# Swapping side chains on a nanobody against a polyketide cyclase

The target is a polyketide cyclase from Pseudomonadota.

Target sequence: MSTIAETAMAFFEVCESGKGWKECRHYCHDGAVFNVQAESLEAMKTVEAYSDSMPHLLEILPDAHYELVNVATDEKRQTVIAFARFCGTHTGINEPVPATGRPVISDYVFVMRLKDGKVAEVTKVWNDSHAGKQLGWA

Starting nanobody, numbered sequentially rather than by an antibody scheme: QLQLVESGGGLVQAGGSLRLSCTASGSTFAMGWFRQGPGKEREFVAYINWINGSTYYADSVKGRFTISRDNAKNTLYLQMNSLKSEDTAVYYCAANAGPFDFRAVWGKGTRVTVSS

A model of the two together, with the target as the first chain:
């Protein structure tokens, strides 16, 4: 595994395990950019904002976890792409929505671009509407 | 930024009825009512999914309270019938703007006092 892949996947594990920006910042440039088309996340413009949203998700889905499916590296573009599956069950607090008891299994892609050995930009490709329907939120 | 304004609280005798309103300043995904009685923790009362209209009630109010909506006025209602002294509380409206918006917006509350 290349050096950029090691760094990107260390960041991915910390970020997607809900450790927050305090742990993610070690792998990132200050002000690292977050891009997403999923409307539910559109207000998040930095990796800091996105990574600090993950602990809140774990309060709602206490059993939440990620299954890594594939990793690909583009050395020329200094980019690492992770395809993963988000899993969890709505048993926690999501006021005013009562716990639905419904599970989610939701595919997503993280495109992590590195500059000078640190994450500079993350793009998340994710169908938030499909996930919400599974959870009984839509 | 989404804002919620409650109204309709007041003093009512046991066995009476009261209707609370909550007007939202923008789009909502889900809305609900909570209440906090004197010296008690805030508790869930009723919820409505704004998209599909599904409702859910706390056991303590089931059959006495009805949650409903007026989409044209962007307003949530709580019709409270057969009121009891234990229903005395500050009633709060809460809403989420989207299914993955994890920060509920809260109103300032409206007081309901049920006298015996």

All structures and binding effects described here are predicted by computation, and none has been measured.

## Design 1: Arg103Lys

Is Arg103Lys likely to make the binder stickier toward the target? The binder's Arg103 has no lasting contact with it.

Result: No, likely unchanged. Lys103 makes no lasting contact either, and exchanging one long, positive side chain for another probably alters little that the target can sense. The starting nanobody remains the parent sequence, the best so far and the base for the next swap.

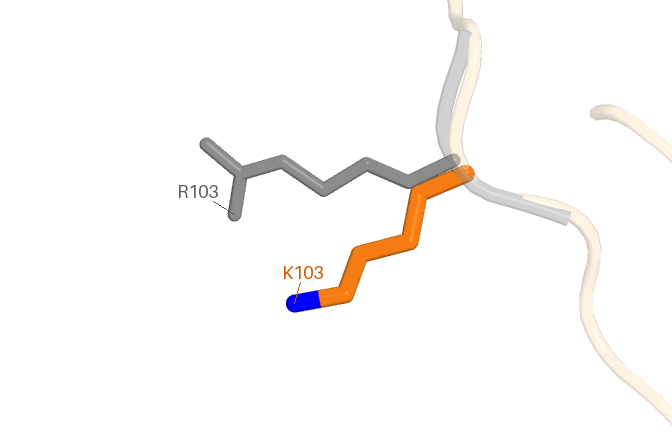
Arg103Lys, with the old side chain gray and the new one orange; target residues are blue in these close-ups, but none is near enough to appear here. Each close-up shows one of several predicted models, with close polar atoms joined by dashes; the discussion ignores those that don't recur across predictions.

## Design 2: Tyr47Trp

Does Tyr47Trp weaken or strengthen the binder's grip? Its Tyr47 lies against a target loop, touching Pro96, Val97 and Pro98.

Result: It weakens the predicted grip, and the parent sequence stays. The variant cannot be placed reliably on the target. Aromatic rings often stack well on proline, but tryptophan's larger double ring may fit this stretch poorly.

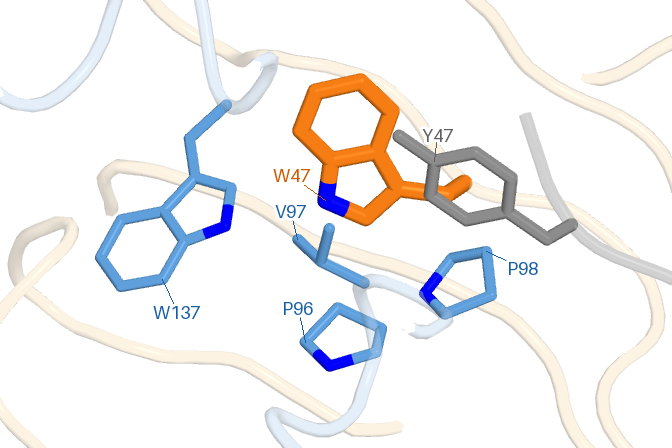
Tyr47Trp beside target Pro96, Val97, Pro98 and Trp137.

## Design 3: Trp50Val + Arg103Phe

Does Trp50Val + Arg103Phe show enhanced affinity over the parent sequence? Neither original binder residue touches the target consistently.

Result: No, predicted affinity is diminished, and both swaps are dropped. No dependable binding arrangement emerges, so contacts cannot explain the loss or assign it to either swap. Residues that make no contact may still shape the loops that do.

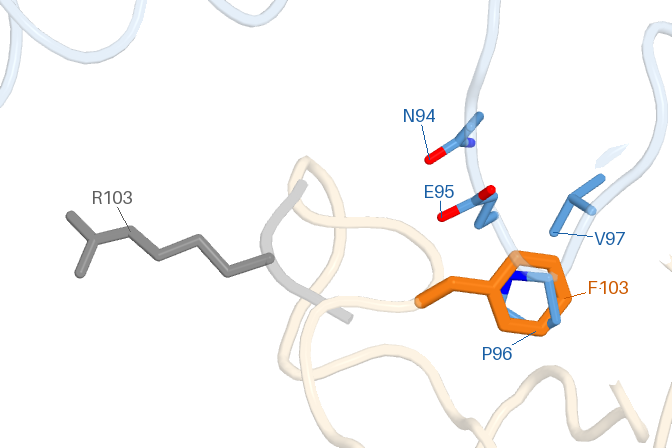
Arg103Phe, with the variant overlaid on the parent's pose, near target Asn94, Glu95, Pro96 and Val97.

## Design 4: Ala30Tyr

Is the Ala30Tyr variant a weaker or stronger partner for the target? The binder's small Ala30 only grazes target Pro96 and Val97.

Result: Weaker, according to the prediction, so alanine stays. The new contacts are uncertain. One plausible reading is that the target loop passes close enough to leave room for a methyl group but not for a tyrosine ring.

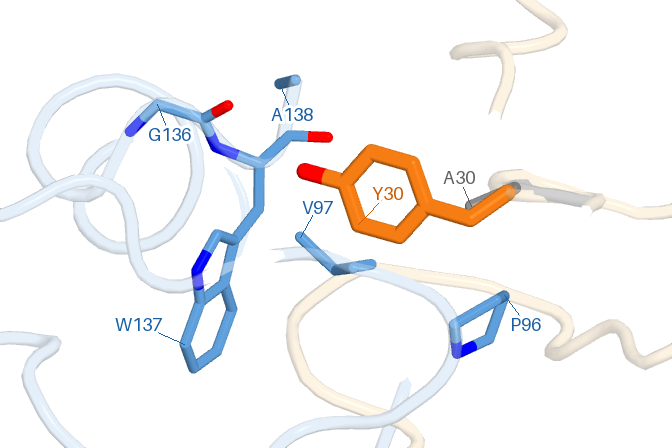
Ala30Tyr superimposed on the parent's pose, with target Pro96, Val97, Gly136, Trp137 and Ala138.

## Design 5: Phe29Met

True or false: would Phe29Met boost the binder's affinity? Its Phe29 rests on Trp137 and Ala138, at the end of the target chain.

Result: False; computed affinity stays about level, and the parent sequence is retained. The modelled complex is too uncertain to say what Met29 touches. A flexible hydrophobic side chain may be an adequate substitute for the ring here.

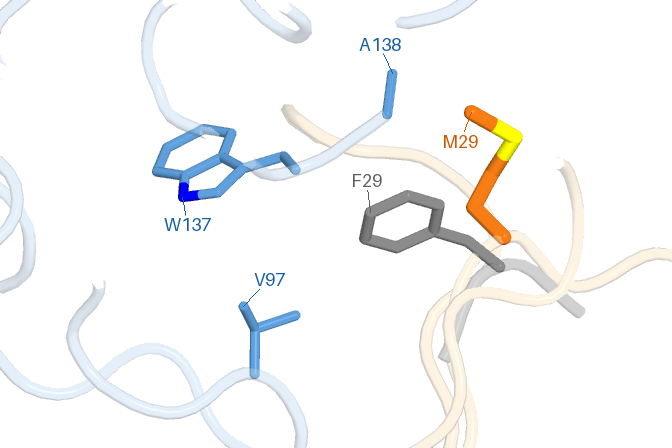
Phe29Met near target Val97, Trp137 and Ala138.

## Design 6: Phe29Tyr

Is Phe29Tyr likely to make the binder stickier? This swap adds a hydroxyl to the same ring that rests on target Trp137 and Ala138.

Result: No, predicted stickiness is about the same, and the swap is not adopted. Tyr29 still leans on target Trp137 and forms hydrogen bonds to the backbone of Trp137 and Ala138. Those bonds may only repay the cost of taking the polar groups out of water.

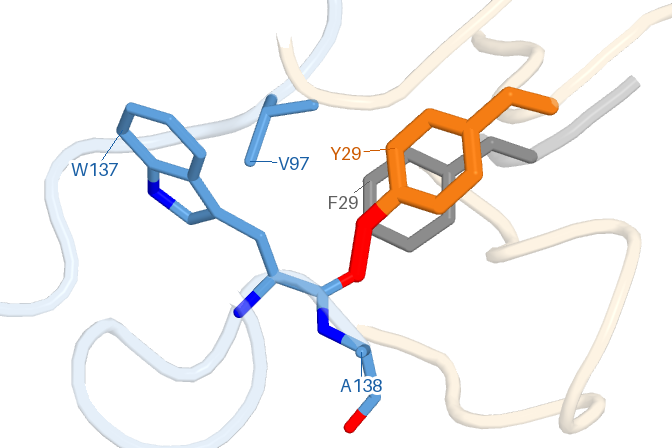
Phe29Tyr alongside target Val97, Trp137 and Ala138.

## Design 7: Ala95Ser

Would you expect Ala95Ser to weaken or strengthen the grip? The binder's Ala95 makes only glancing contact with target Pro96.

Result: It weakens the computed grip, so Ala95 remains. There is no trustworthy picture of the variant's contacts. Serine may be unwelcome because it puts a hydroxyl beside a nonpolar proline ring, where a hydrogen-bond partner could be hard to find.

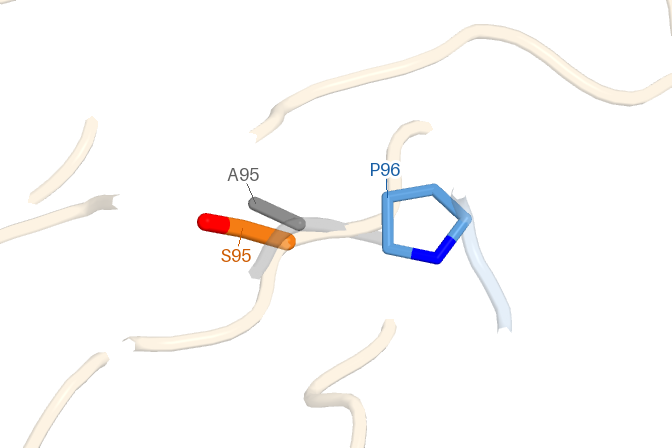
Ala95Ser next to target Pro96.

## Design 8: Pro99Ile

Does Pro99Ile enhance affinity over the parent sequence? Pro99, in the binder's third recognition loop (CDR3), sits against target Trp137.

Result: Yes, predicted affinity is enhanced, and this design becomes the parent sequence. Ile99 also sits against target Trp137, so the contacts alone do not explain the gain. The branched hydrophobic side chain may cover the tryptophan better, or removing proline's backbone constraint may let the loop settle more comfortably.

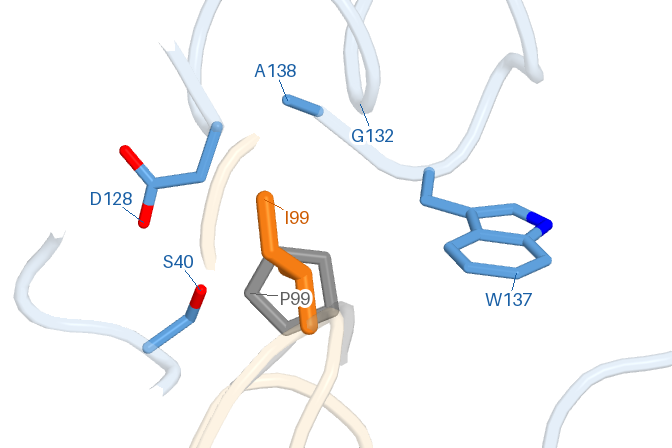
Pro99Ile with target Ser40, Asp128, Gly132, Trp137 and Ala138.

## Design 9: Gly32Trp

Does Gly32Trp make the binder a weaker or stronger partner? Its Gly32, which has no side chain, just brushes target Pro96.

Result: Far weaker, the prediction suggests, and glycine is kept. The variant finds no convincing position on the target. As at binder position 30, a small residue probably leaves space for the target loop, and tryptophan would fill that space.

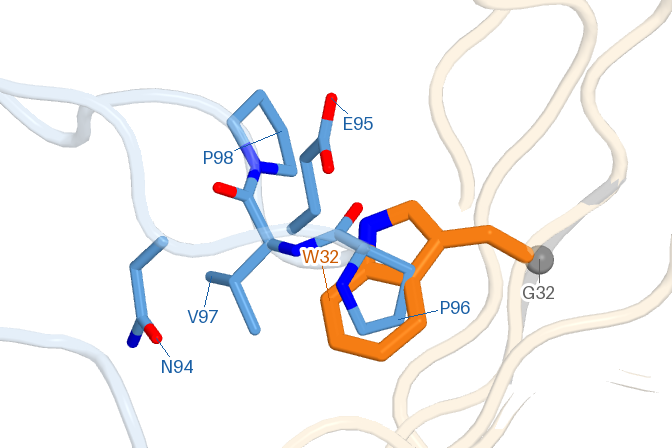
Gly32Trp laid onto the parent's pose, with the target stretch from Asn94 to Pro98.

## Design 10: Tyr47Phe

True or false: would Tyr47Phe raise affinity? The swap removes only the hydroxyl from the binder ring that lies along target Pro96, Val97 and Pro98.

Result: False; predicted affinity goes down, and Tyr47 stays. Phe47 touches the same target residues, so no lost contact accounts for the drop. With tryptophan also faring worse, this position seems to prefer tyrosine's particular combination of size and polarity.

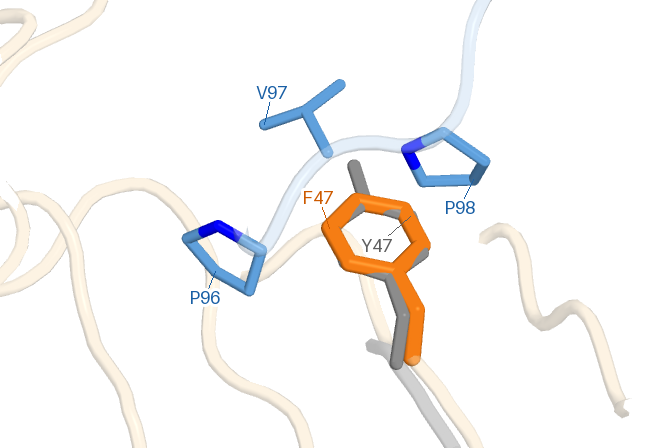
Tyr47Phe against target Pro96, Val97 and Pro98.

## Design 11: Phe102Trp

Is Phe102Trp likely to give a stickier binder? In the current parent sequence, Phe102 nestles against the target's helical Leu57 and Ile60 and its loop residues Asn94 and Trp137.

Result: No, it is predicted to be less sticky, and the swap is discarded. Trp102 keeps target Leu57 and Ile60 and adds Ser53 and His56, but loses Asn94 and Trp137. Elsewhere, binder Asn96 gains packing against target Pro96. The smaller ring may be better at bridging the helix and the loops, which could matter more than extra contact along the helix.

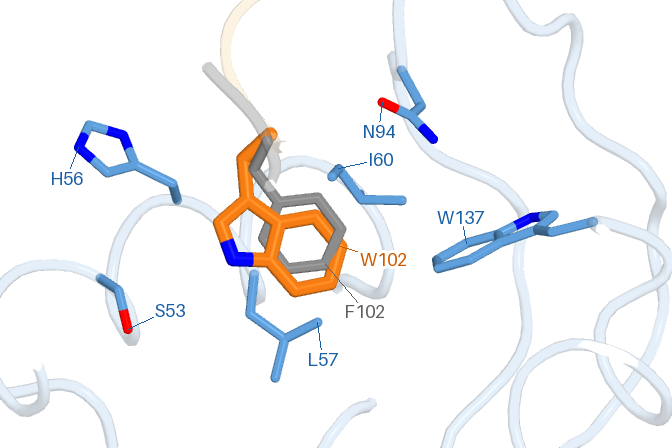
Phe102Trp among target Ser53, His56, Leu57, Ile60, Asn94 and Trp137.

## Design 12: Asn96Met + Phe100Asn

Does Asn96Met + Phe100Asn loosen or tighten the grip? Binder Asn96 lightly touches target Asn94, Glu95 and Pro96. Binder Phe100 is surrounded by target Ser40, Trp126, Asp128, Ala131, Gly132, Leu135 and Trp137.

Result: It greatly loosens the predicted grip, and neither swap is kept. The new contacts cannot be assigned with confidence. Replacing a ring in a largely hydrophobic pocket with a small polar amide is a likely cause, though this design cannot separate the two swaps.

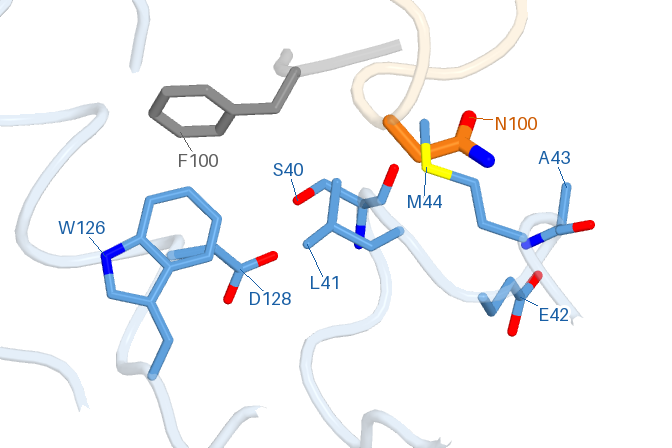
Phe100Asn, with the variant overlaid on the parent's pose, near target residues including Ser40, Leu41, Met44, Trp126 and Asp128.

## Design 13: Phe29Tyr + Gly98Ser

Does Phe29Tyr + Gly98Ser show higher affinity than the parent sequence? Binder Phe29 now lies against target Val97 and Trp137, while binder Gly98 has no regular partner on the target.

Result: Yes, modelled affinity is enhanced, and both swaps enter the parent sequence. Tyr29 keeps the same neighbors, and Ser98 adds a hydrogen bond to the backbone of target Ser40. Since Phe29Tyr alone makes little difference in design 6, this new anchor for CDR3 is a plausible explanation. That comparison uses an earlier parent, however, so a contribution from tyrosine remains possible.

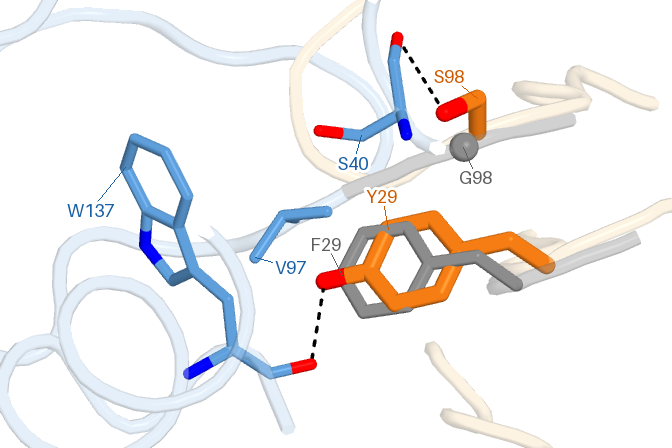
Phe29Tyr + Gly98Ser with target Ser40, Val97 and Trp137.

## Design 14: Asn96Leu

Is the Asn96Leu variant a weaker or stronger partner? In the updated parent sequence, binder Asn96 forms a hydrogen bond to the backbone of target Glu95.

Result: Stronger, by prediction, and the swap is carried forward. Leu96 gives up the hydrogen bond and presses against target Pro96. Nonpolar contact with the proline ring seems to be worth more here than a polar bond that water could replace.

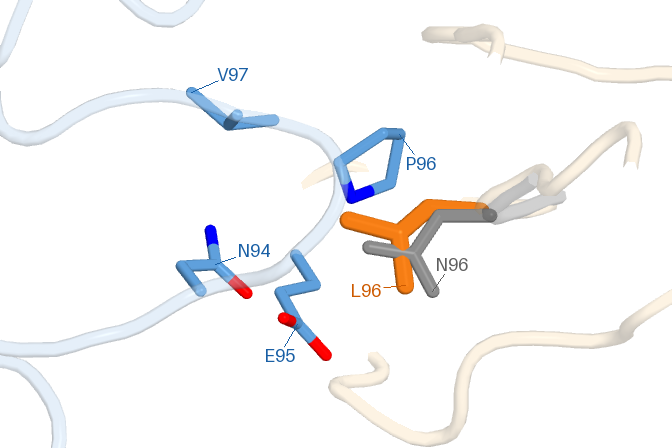
Asn96Leu beside target Asn94, Glu95, Pro96 and Val97.

## Design 15: Asn49Phe + Ser98Tyr

True or false: would Asn49Phe + Ser98Tyr boost affinity? Binder Asn49 hydrogen-bonds to the backbone of target Trp137, and binder Ser98 both touches target Ser40 and bonds to its backbone.

Result: False; predicted affinity falls sharply, and the parent sequence stands. No reliable complex emerges. Both swaps replace a compact hydrogen-bonding side chain with a bulky ring, so lost bonds and crowding are plausible, but neither swap can be singled out.

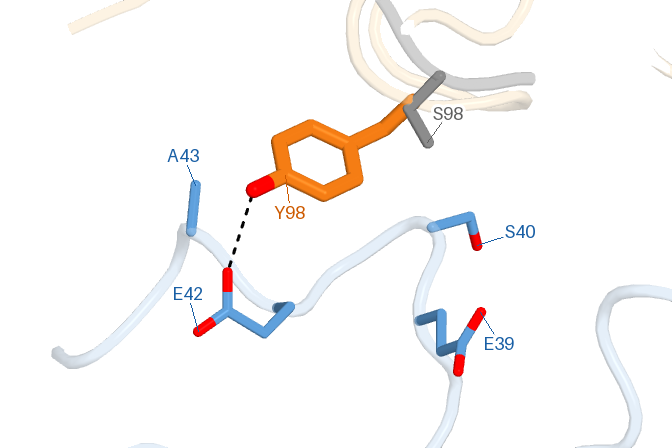
Ser98Tyr, with the variant superimposed on the parent's pose, near target Glu39, Ser40, Glu42 and Ala43.

## What this target wants from a binder

The best sequence is design 14, which carries Phe29Tyr + Asn96Leu + Gly98Ser + Pro99Ile. It is predicted to bind far better than the starting nanobody, with moderate confidence in the modelled interface.

Final sequence: QLQLVESGGGLVQAGGSLRLSCTASGSTYAMGWFRQGPGKEREFVAYINWINGSTYYADSVKGRFTISRDNAKNTLYLQMNSLKSEDTAVYYCAALASIFDFRAVWGKGTRVTVSS

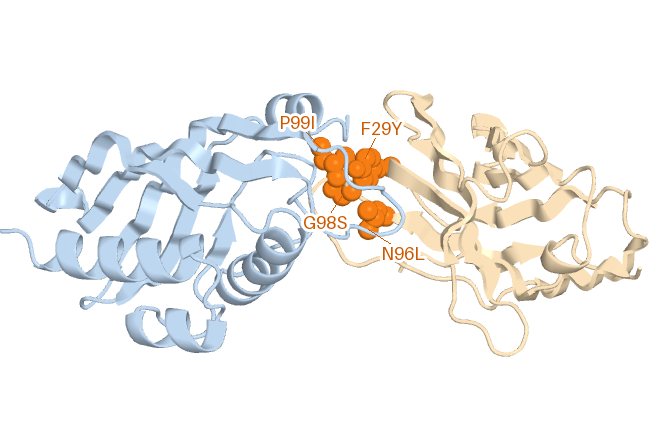
The whole final complex, with the target pale blue, the binder pale orange and the side chains that differ from the start as orange spheres.

The predictions favor a hydrophobic CDR3. Binder Phe100 occupies the pocket that includes target Trp126, Leu135 and Trp137, while binder Phe102 links target His56, Leu57 and Ile60 to Trp137. Phenylalanine does better than tryptophan at binder position 102, and isoleucine better than proline at 99.

Along the target loop from Glu95 to Pro98, they favor an aromatic and aliphatic surface, supplied by binder Phe34, Phe44, Tyr47, Tyr56, Leu96 and Trp106. Of these, only positions 47 and 96 are probed by swaps, with tyrosine and leucine preferred respectively. Beside that loop, the binder's small Ala30, Gly32 and Ala95 each fare better than the replacement tried.

Compact polar side chains supply the modelled hydrogen bonds to the target backbone: binder Asn49 to Trp137, binder Asn52 to Gly136 and Ala138, and binder Ser98 to Ser40. Binder position 29 appears to tolerate phenylalanine, methionine or tyrosine, and 103 either arginine or lysine.

The predictions argue against large rings at binder positions 30 and 32 and against serine at 95. On the less direct evidence of paired swaps, they also discourage making Phe100 small and polar, replacing Trp50 and Arg103 together, or putting bulky aromatics in place of Asn49 and Ser98.